# Mutating an antibody Fv against the toxin RelE from Weissella

The target was the addiction module toxin RelE from Weissella.

Target sequence: MTNSGLAWLKEAVSDYKKLDGSQKVQVDKGLEKIKNDPYNAGKPLAGNLITLREIKMKRLGLRIIFMPTDEGPIVAEIIVIGKRSDDLAFKQAARRINF

Starting antibody, heavy-chain and light-chain variable domains, each numbered sequentially: VH: QVQLQESGPGLVKPSETLSLTCTVSGGSISSSGYYWGWIRQPPGKGLEWIGSIAQRDITQYNPSLKSRVTISVDTSKNQFSLKMNSMTAADTAVYYCARGGLPAGLVTTNGGGKLSSYWGQGTLVTVSS VL: QSALTQPPSVSGAPGQRVAISCTGSSANIGGIGNVHWYQQLPRTAPKLLIYGNDKRPSGVPDRFSGSQSGTSASLVITGLQPEDEADYFCQSIDLSEKSDVFGTGTKVTVL

Every structure and every outcome described here was computed by a model; none was measured in an experiment.

## Heavy-chain Ala54 to Tyr

For the heavy-chain Ala54 to Tyr variant, the predicted binding affinity declined sharply against the baseline, which stayed as it was. Ala54 sits in CDR-H2, where its small side chain rested against the target's Ile50. With Tyr there, the model could not settle on a reliable placement, so no new contacts could be read. The likeliest reason is size: a large aromatic ring may not have fitted where a methyl group had been.

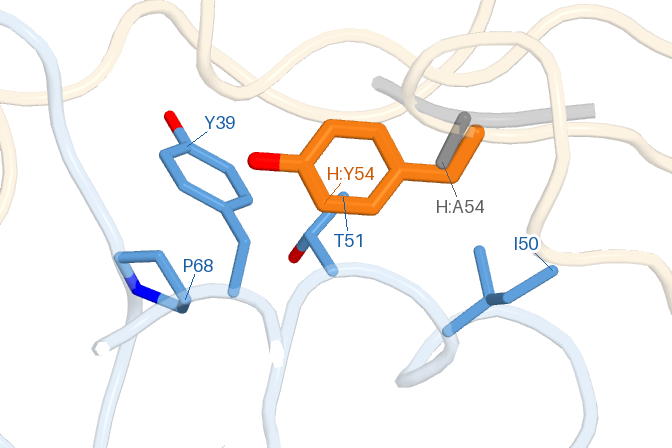
Close-up of heavy-chain Ala54 to Tyr, with the old side chain in gray, the new one in orange and target residues including Tyr39, Ile50 and Thr51 in blue. Here and below, any dashes link polar atoms that lie close in one sampled model; the description keeps to bonds found in a majority of the models.

## Heavy-chain Gly101 to Lys with heavy-chain Leu102 to Trp

Together, heavy-chain Gly101 to Lys and Leu102 to Trp appeared strongly detrimental to predicted binding, and the baseline was kept. Both residues are in CDR-H3. Gly101 had only grazed the target's Phe99, while Leu102 made hydrophobic contact with Phe99 and also touched Asn98. The mutant's binding mode could not be modelled reliably. Two much larger side chains side by side may have been too bulky, but the pair cannot show which mutation did the harm.

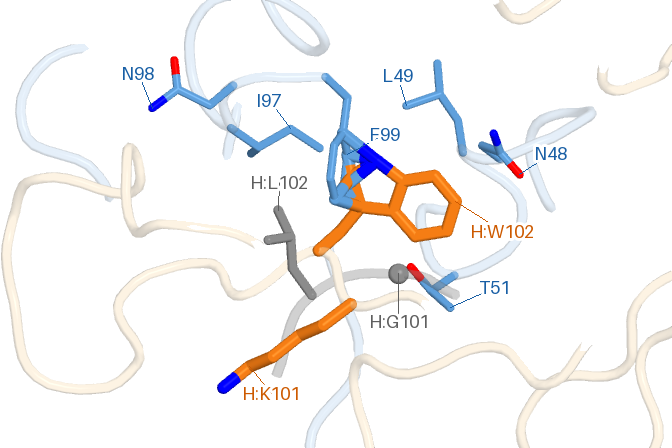
Close-up of heavy-chain Gly101 to Lys and Leu102 to Trp, with target residues including Ile97, Asn98 and Phe99.

## Heavy-chain Gln60 to Asn

Incorporating heavy-chain Gln60 to Asn was predicted to improve affinity, and this mutant became the new baseline. In CDR-H2, the Gln60 side chain had hydrogen-bonded to the target's backbone at Leu45 and Gly47 while lying against Ala46 and Ile50. Asn60 kept both packing contacts and the bond to Gly47, but lost the one to Leu45. The contact changes therefore don't explain the gain. Asn carries the same amide on a shorter side chain, which may simply have suited this spot better.

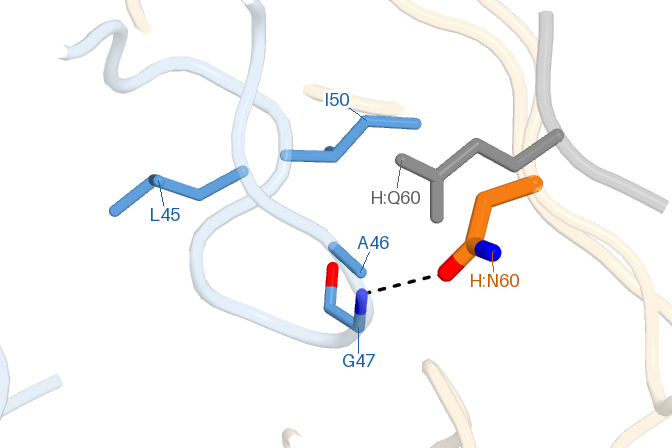
Close-up of heavy-chain Gln60 to Asn, with target residues Leu45, Ala46, Gly47 and Ile50.

## Heavy-chain Val107 to Ile

For the heavy-chain Val107 to Ile variant, the predicted affinity held steady, so the mutation was not carried forward. Val107, in CDR-H3, had leaned on the target's Leu9. The slightly larger Ile107 kept that contact and added Met67, Ile79 and Ile97, a sensible match of greasy surfaces. Elsewhere the changes were mixed: heavy-chain Ser32 lost its packing against Thr69, and light-chain Asp100 lost its packing against Asn48. Those losses may have offset the gain.

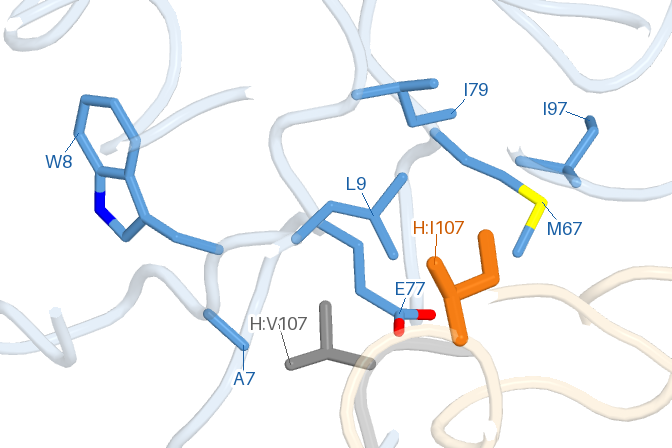
Close-up of heavy-chain Val107 to Ile, with target residues including Leu9, Met67, Ile79 and Ile97.

## Heavy-chain Leu115 to Phe with light-chain Tyr51 to Met

The combination of heavy-chain Leu115 to Phe and light-chain Tyr51 to Met appeared inconsequential for predicted binding, and the baseline stood. Leu115, in CDR-H3, packed against the target's Phe99, and so did Phe115, as expected when one hydrophobic side chain replaces another. Tyr51, a light-chain framework residue, had packed against Asn98. Met51 held no lasting contact, and light-chain Lys55 also came away from Asn98. Why these losses cost nothing overall is not clear from the contacts.

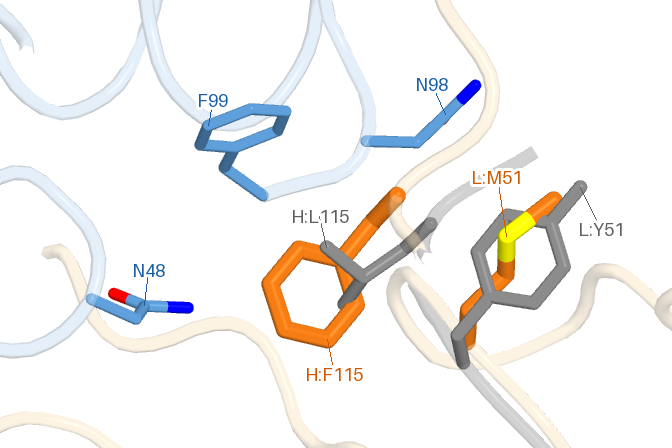
Close-up of heavy-chain Leu115 to Phe and light-chain Tyr51 to Met, with target residues Asn48, Asn98 and Phe99.

## Heavy-chain Asn60 to Gln with heavy-chain Asn110 to Gly

Incorporating heavy-chain Asn60 to Gln and Asn110 to Gly together was predicted to reduce affinity, so the baseline kept both Asn residues. The first mutation restored the starting residue in CDR-H2. Gln60 still lay against the target's Ala46 and Ile50, but its side chain no longer hydrogen-bonded to the backbone of Gly47. Asn110, in CDR-H3, had made no lasting contact, and Gly110 only skimmed Arg96. The lost hydrogen bond is a plausible cause, though the second mutation may have contributed.

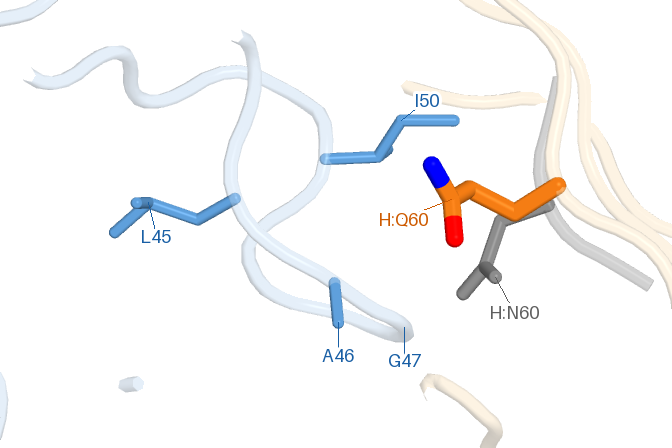
Close-up of heavy-chain Asn60 to Gln, with target residues Leu45, Ala46, Gly47 and Ile50.

## Heavy-chain Ser30 to His with heavy-chain Gly101 to Ile

For the variant joining heavy-chain Ser30 to His and Gly101 to Ile, the predicted affinity declined sharply, and the baseline was unchanged. Ser30, in CDR-H1, had lightly touched the target's Asp70; Gly101, in CDR-H3, had lightly touched Phe99. Neither replacement could be placed with confidence. Both mutations put larger side chains at close range, so crowding is a reasonable guess, but the two effects cannot be separated.

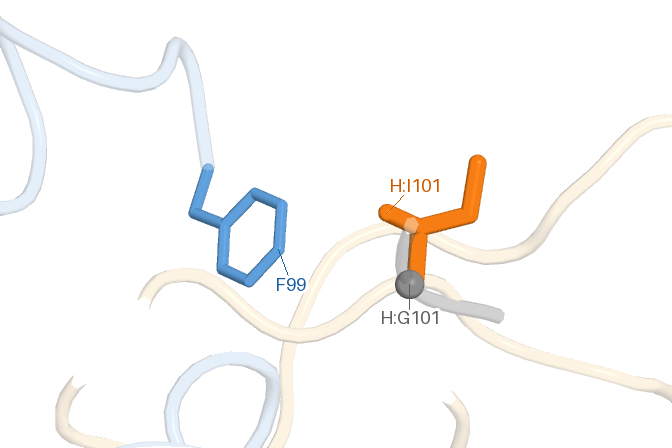
Close-up of heavy-chain Gly101 to Ile, with the variant laid onto the earlier design's pose and the target's Phe99 drawn.

## Heavy-chain Leu102 to Arg with light-chain Ile32 to Val

Heavy-chain Leu102 to Arg, combined with light-chain Ile32 to Val, appeared beneficial to predicted binding, and both mutations entered the new baseline. Leu102 had packed against the target's Phe99. Arg102 kept that contact, reached Ile97 and hydrogen-bonded to its backbone, something a Leu side chain cannot do. In CDR-L1, Ile32 had packed against Phe90 and Lys91; the smaller Val32 kept Phe90 and touched Asp87 instead of Lys91. The added hydrogen bond may have helped, but the gain belongs to the pair.

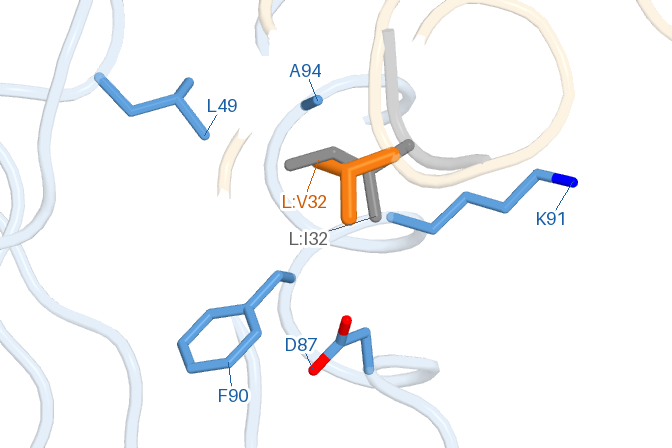
Close-up of light-chain Ile32 to Val, with target residues including Asp87, Phe90 and Lys91.

## Heavy-chain Ser52 to Thr with heavy-chain Gly101 to Arg

Incorporating heavy-chain Ser52 to Thr and Gly101 to Arg was predicted to reduce affinity severely, and neither was kept. Ser52, in CDR-H2, had just brushed the target's Ile50, and Gly101 now had no lasting contact at all. The model gave no dependable placement for the mutant. Ser to Thr is a small change, whereas Gly to Arg adds a long, charged side chain, so the latter is the likelier culprit, though this pair does not prove it.

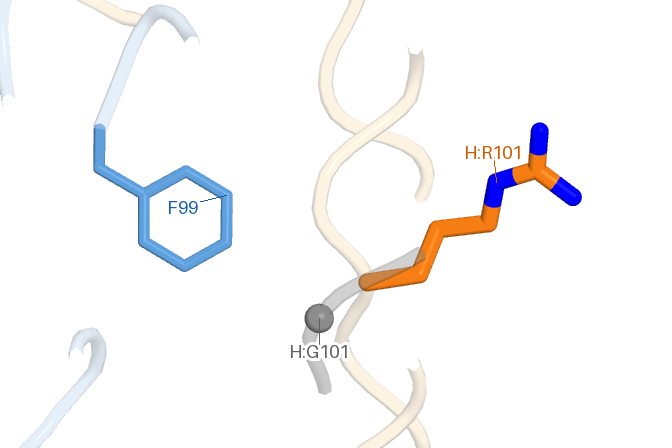
Close-up of heavy-chain Gly101 to Arg, with the target's Phe99.

## Heavy-chain Thr59 to Leu

For the heavy-chain Thr59 to Leu variant, the predicted affinity declined, and the baseline kept Thr. This CDR-H2 residue had made only slight contact with the target's Ile50, and Leu59 lost even that. Leu is greasier than Thr and might have been expected to favor Ile50, yet it found no partner. So small a contact change hardly accounts for the decline.

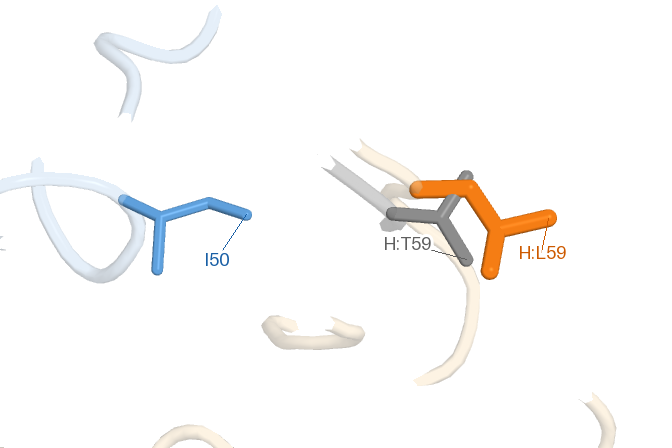
Close-up of heavy-chain Thr59 to Leu, with the target's Ile50.

## Light-chain Gly30 to Asn

Light-chain Gly30 to Asn appeared inconsequential for predicted binding, and the baseline was retained. Gly30, in CDR-L1, had lightly touched the target's Lys91. In the mutant, the backbone of Asn30 hydrogen-bonded to Lys91, so the new contact did not come from the new side chain. One added bond did not shift the prediction noticeably.

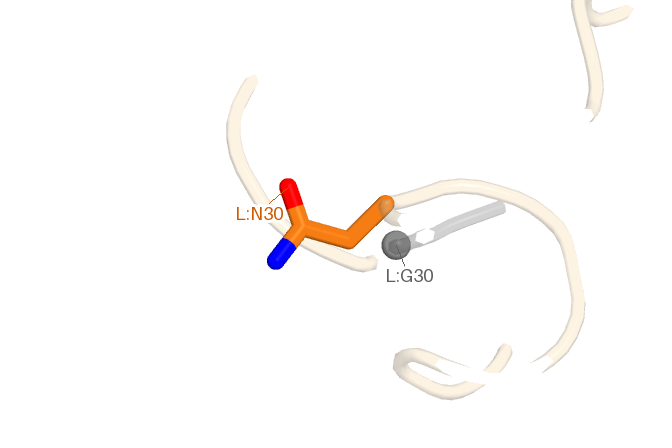
Close-up of light-chain Gly30 to Asn, where no target residue is close enough to be drawn.

## Heavy-chain Ser32 to Pro with light-chain Gly31 to Phe

Incorporating heavy-chain Ser32 to Pro and light-chain Gly31 to Phe was predicted to lower affinity, leaving the baseline in place. In CDR-H1, the Ser32 side chain had hydrogen-bonded to the target's Thr69 and to the backbone of Asp70. Pro32 packed against Thr69 and Glu71, but its side chain cannot form hydrogen bonds. In CDR-L1, Phe31 gained Asp87 and Phe90, while neighboring Val32 lost those same two residues. Heavy-chain Arg102 also lost its bond to Ile97. The missing Ser32 bonds probably mattered, but the mutations were not tested apart.

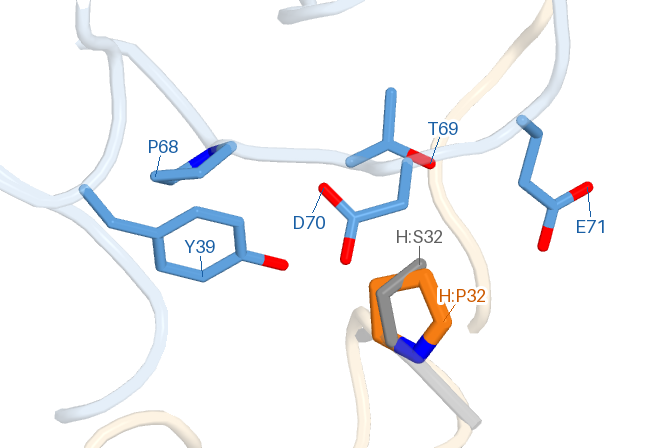
Close-up of heavy-chain Ser32 to Pro, with target residues including Thr69, Asp70 and Glu71.

## Heavy-chain Gly112 to Asp

For the heavy-chain Gly112 to Asp variant, the predicted affinity held steady, and the mutation was not adopted. In the baseline, Gly112 of CDR-H3 had no lasting contact with the target, and neither did Asp112. The one change recorded was elsewhere, where light-chain Asn34 gained packing against Ala94. A side chain that meets nothing would be expected to matter little.

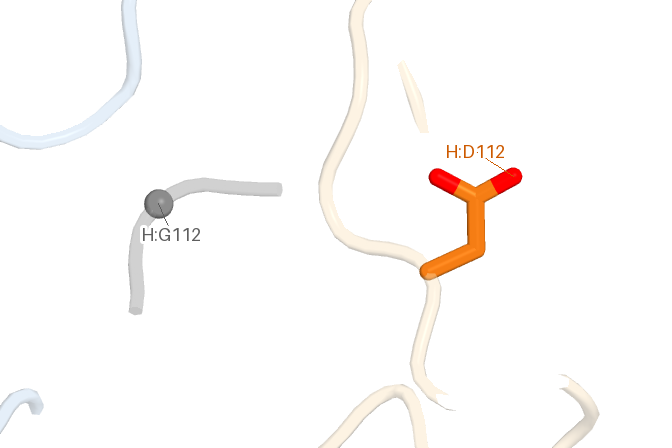
Close-up of heavy-chain Gly112 to Asp, with the old binder laid onto the new pose and no target residue close enough to be drawn.

## Light-chain Lys55 to Gly with light-chain Lys98 to Leu

Light-chain Lys55 to Gly and Lys98 to Leu, made together, appeared detrimental to predicted binding, so both Lys residues stayed in the baseline. Lys55, in CDR-L2, had lightly touched the target's Asn98, and Gly55 did not. In CDR-L3, Leu98 packed against Ala46 just as Lys98 had. Heavy-chain CDR-H3 gained several contacts, but Arg102 lost its hydrogen bond to Ile97. That loss may have contributed; the contacts do not settle the matter.

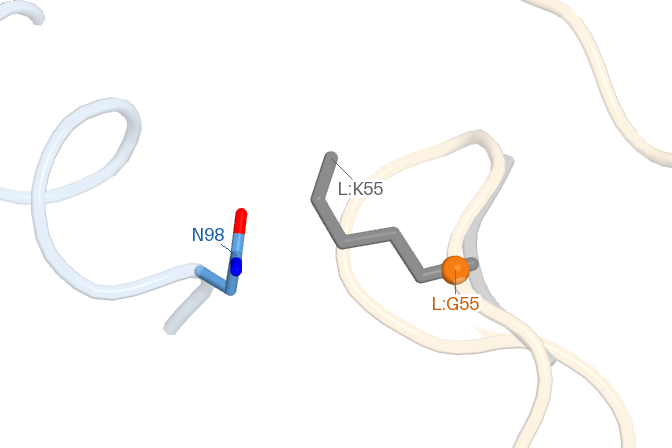
Close-up of light-chain Lys55 to Gly, with the target's Asn98.

## Heavy-chain Val107 to Leu with light-chain Ile93 to Leu

Incorporating heavy-chain Val107 to Leu and light-chain Ile93 to Leu was predicted to boost affinity, and the pair was carried forward. Val107 had only skimmed the target's Glu77, and Leu107 had no lasting contact. In CDR-L3, Ile93 had packed against Ala46, Gly47 and Leu49; Leu93 kept only Leu49. Meanwhile, the side chain of light-chain His36 gained a hydrogen bond to the backbone of Phe99. That bond may have helped, but the direct contacts do not explain the gain.

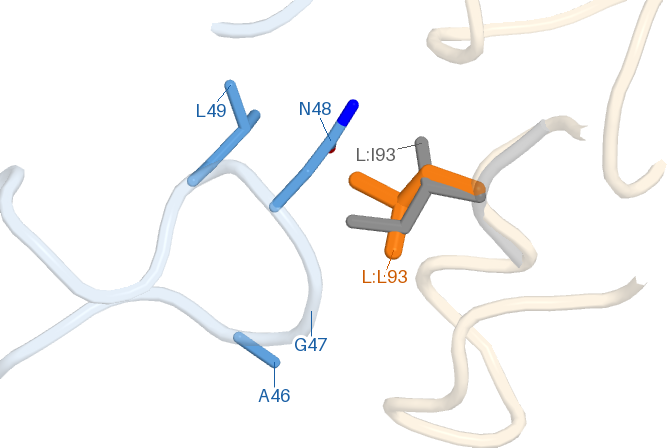
Close-up of light-chain Ile93 to Leu, with target residues Ala46, Gly47, Asn48 and Leu49.

## The best design

This last mutant was the best overall, with a large predicted improvement over the starting antibody. It carried heavy-chain Asn60, Arg102 and Leu107, and light-chain Val32 and Leu93.

Final heavy-chain and light-chain variable domains: VH: QVQLQESGPGLVKPSETLSLTCTVSGGSISSSGYYWGWIRQPPGKGLEWIGSIAQRDITNYNPSLKSRVTISVDTSKNQFSLKMNSMTAADTAVYYCARGGRPAGLLTTNGGGKLSSYWGQGTLVTVSS VL: QSALTQPPSVSGAPGQRVAISCTGSSANIGGVGNVHWYQQLPRTAPKLLIYGNDKRPSGVPDRFSGSQSGTSASLVITGLQPEDEADYFCQSLDLSEKSDVFGTGTKVTVL

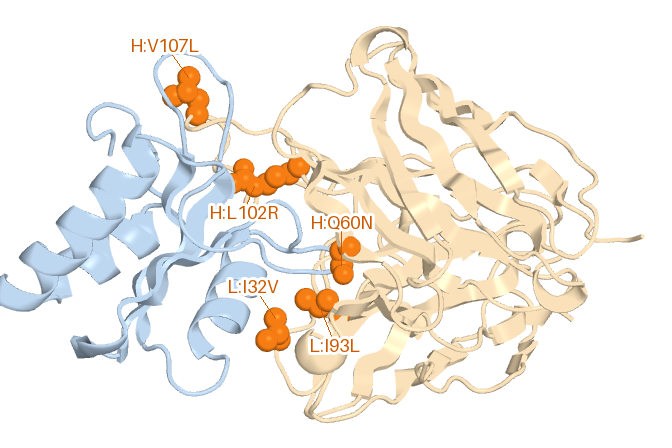
The whole final complex, with the target in pale blue, the binder in pale orange and the side chains that differ from the start shown as orange spheres.

## What this target wants from a binder

The predictions favored a small polar residue at heavy-chain 32, where Ser hydrogen-bonded around Asp70 and Glu71 in the final model, beside a salt bridge from Arg56 to Asp70. In CDR-H2, they favored a small residue at 54, Thr over Leu at 59, and Asn at 60, whose amide reached the backbone of Gly47.

The target's Phe99 was a hub, met by heavy-chain Arg102 and Leu115 and light-chain Asn34 and His36. Position 115 seemed to need only a hydrophobic side chain. At 102, Arg did well and Trp badly, each alongside another mutation. On the light chain, a modest hydrophobic residue at 32 suited Phe90, and Leu at 93 suited Leu49, though neither was tested alone.

The clearest thing to avoid was a large aromatic at heavy-chain 54. Gly101 is best left alone: Lys, Ile and Arg all coincided with sharp predicted losses, though always with a partner mutation. Replacing light-chain Lys55 and Lys98 together also looked unwise. More contacts did not reliably mean a better prediction, so a contact count is a poor guide by itself.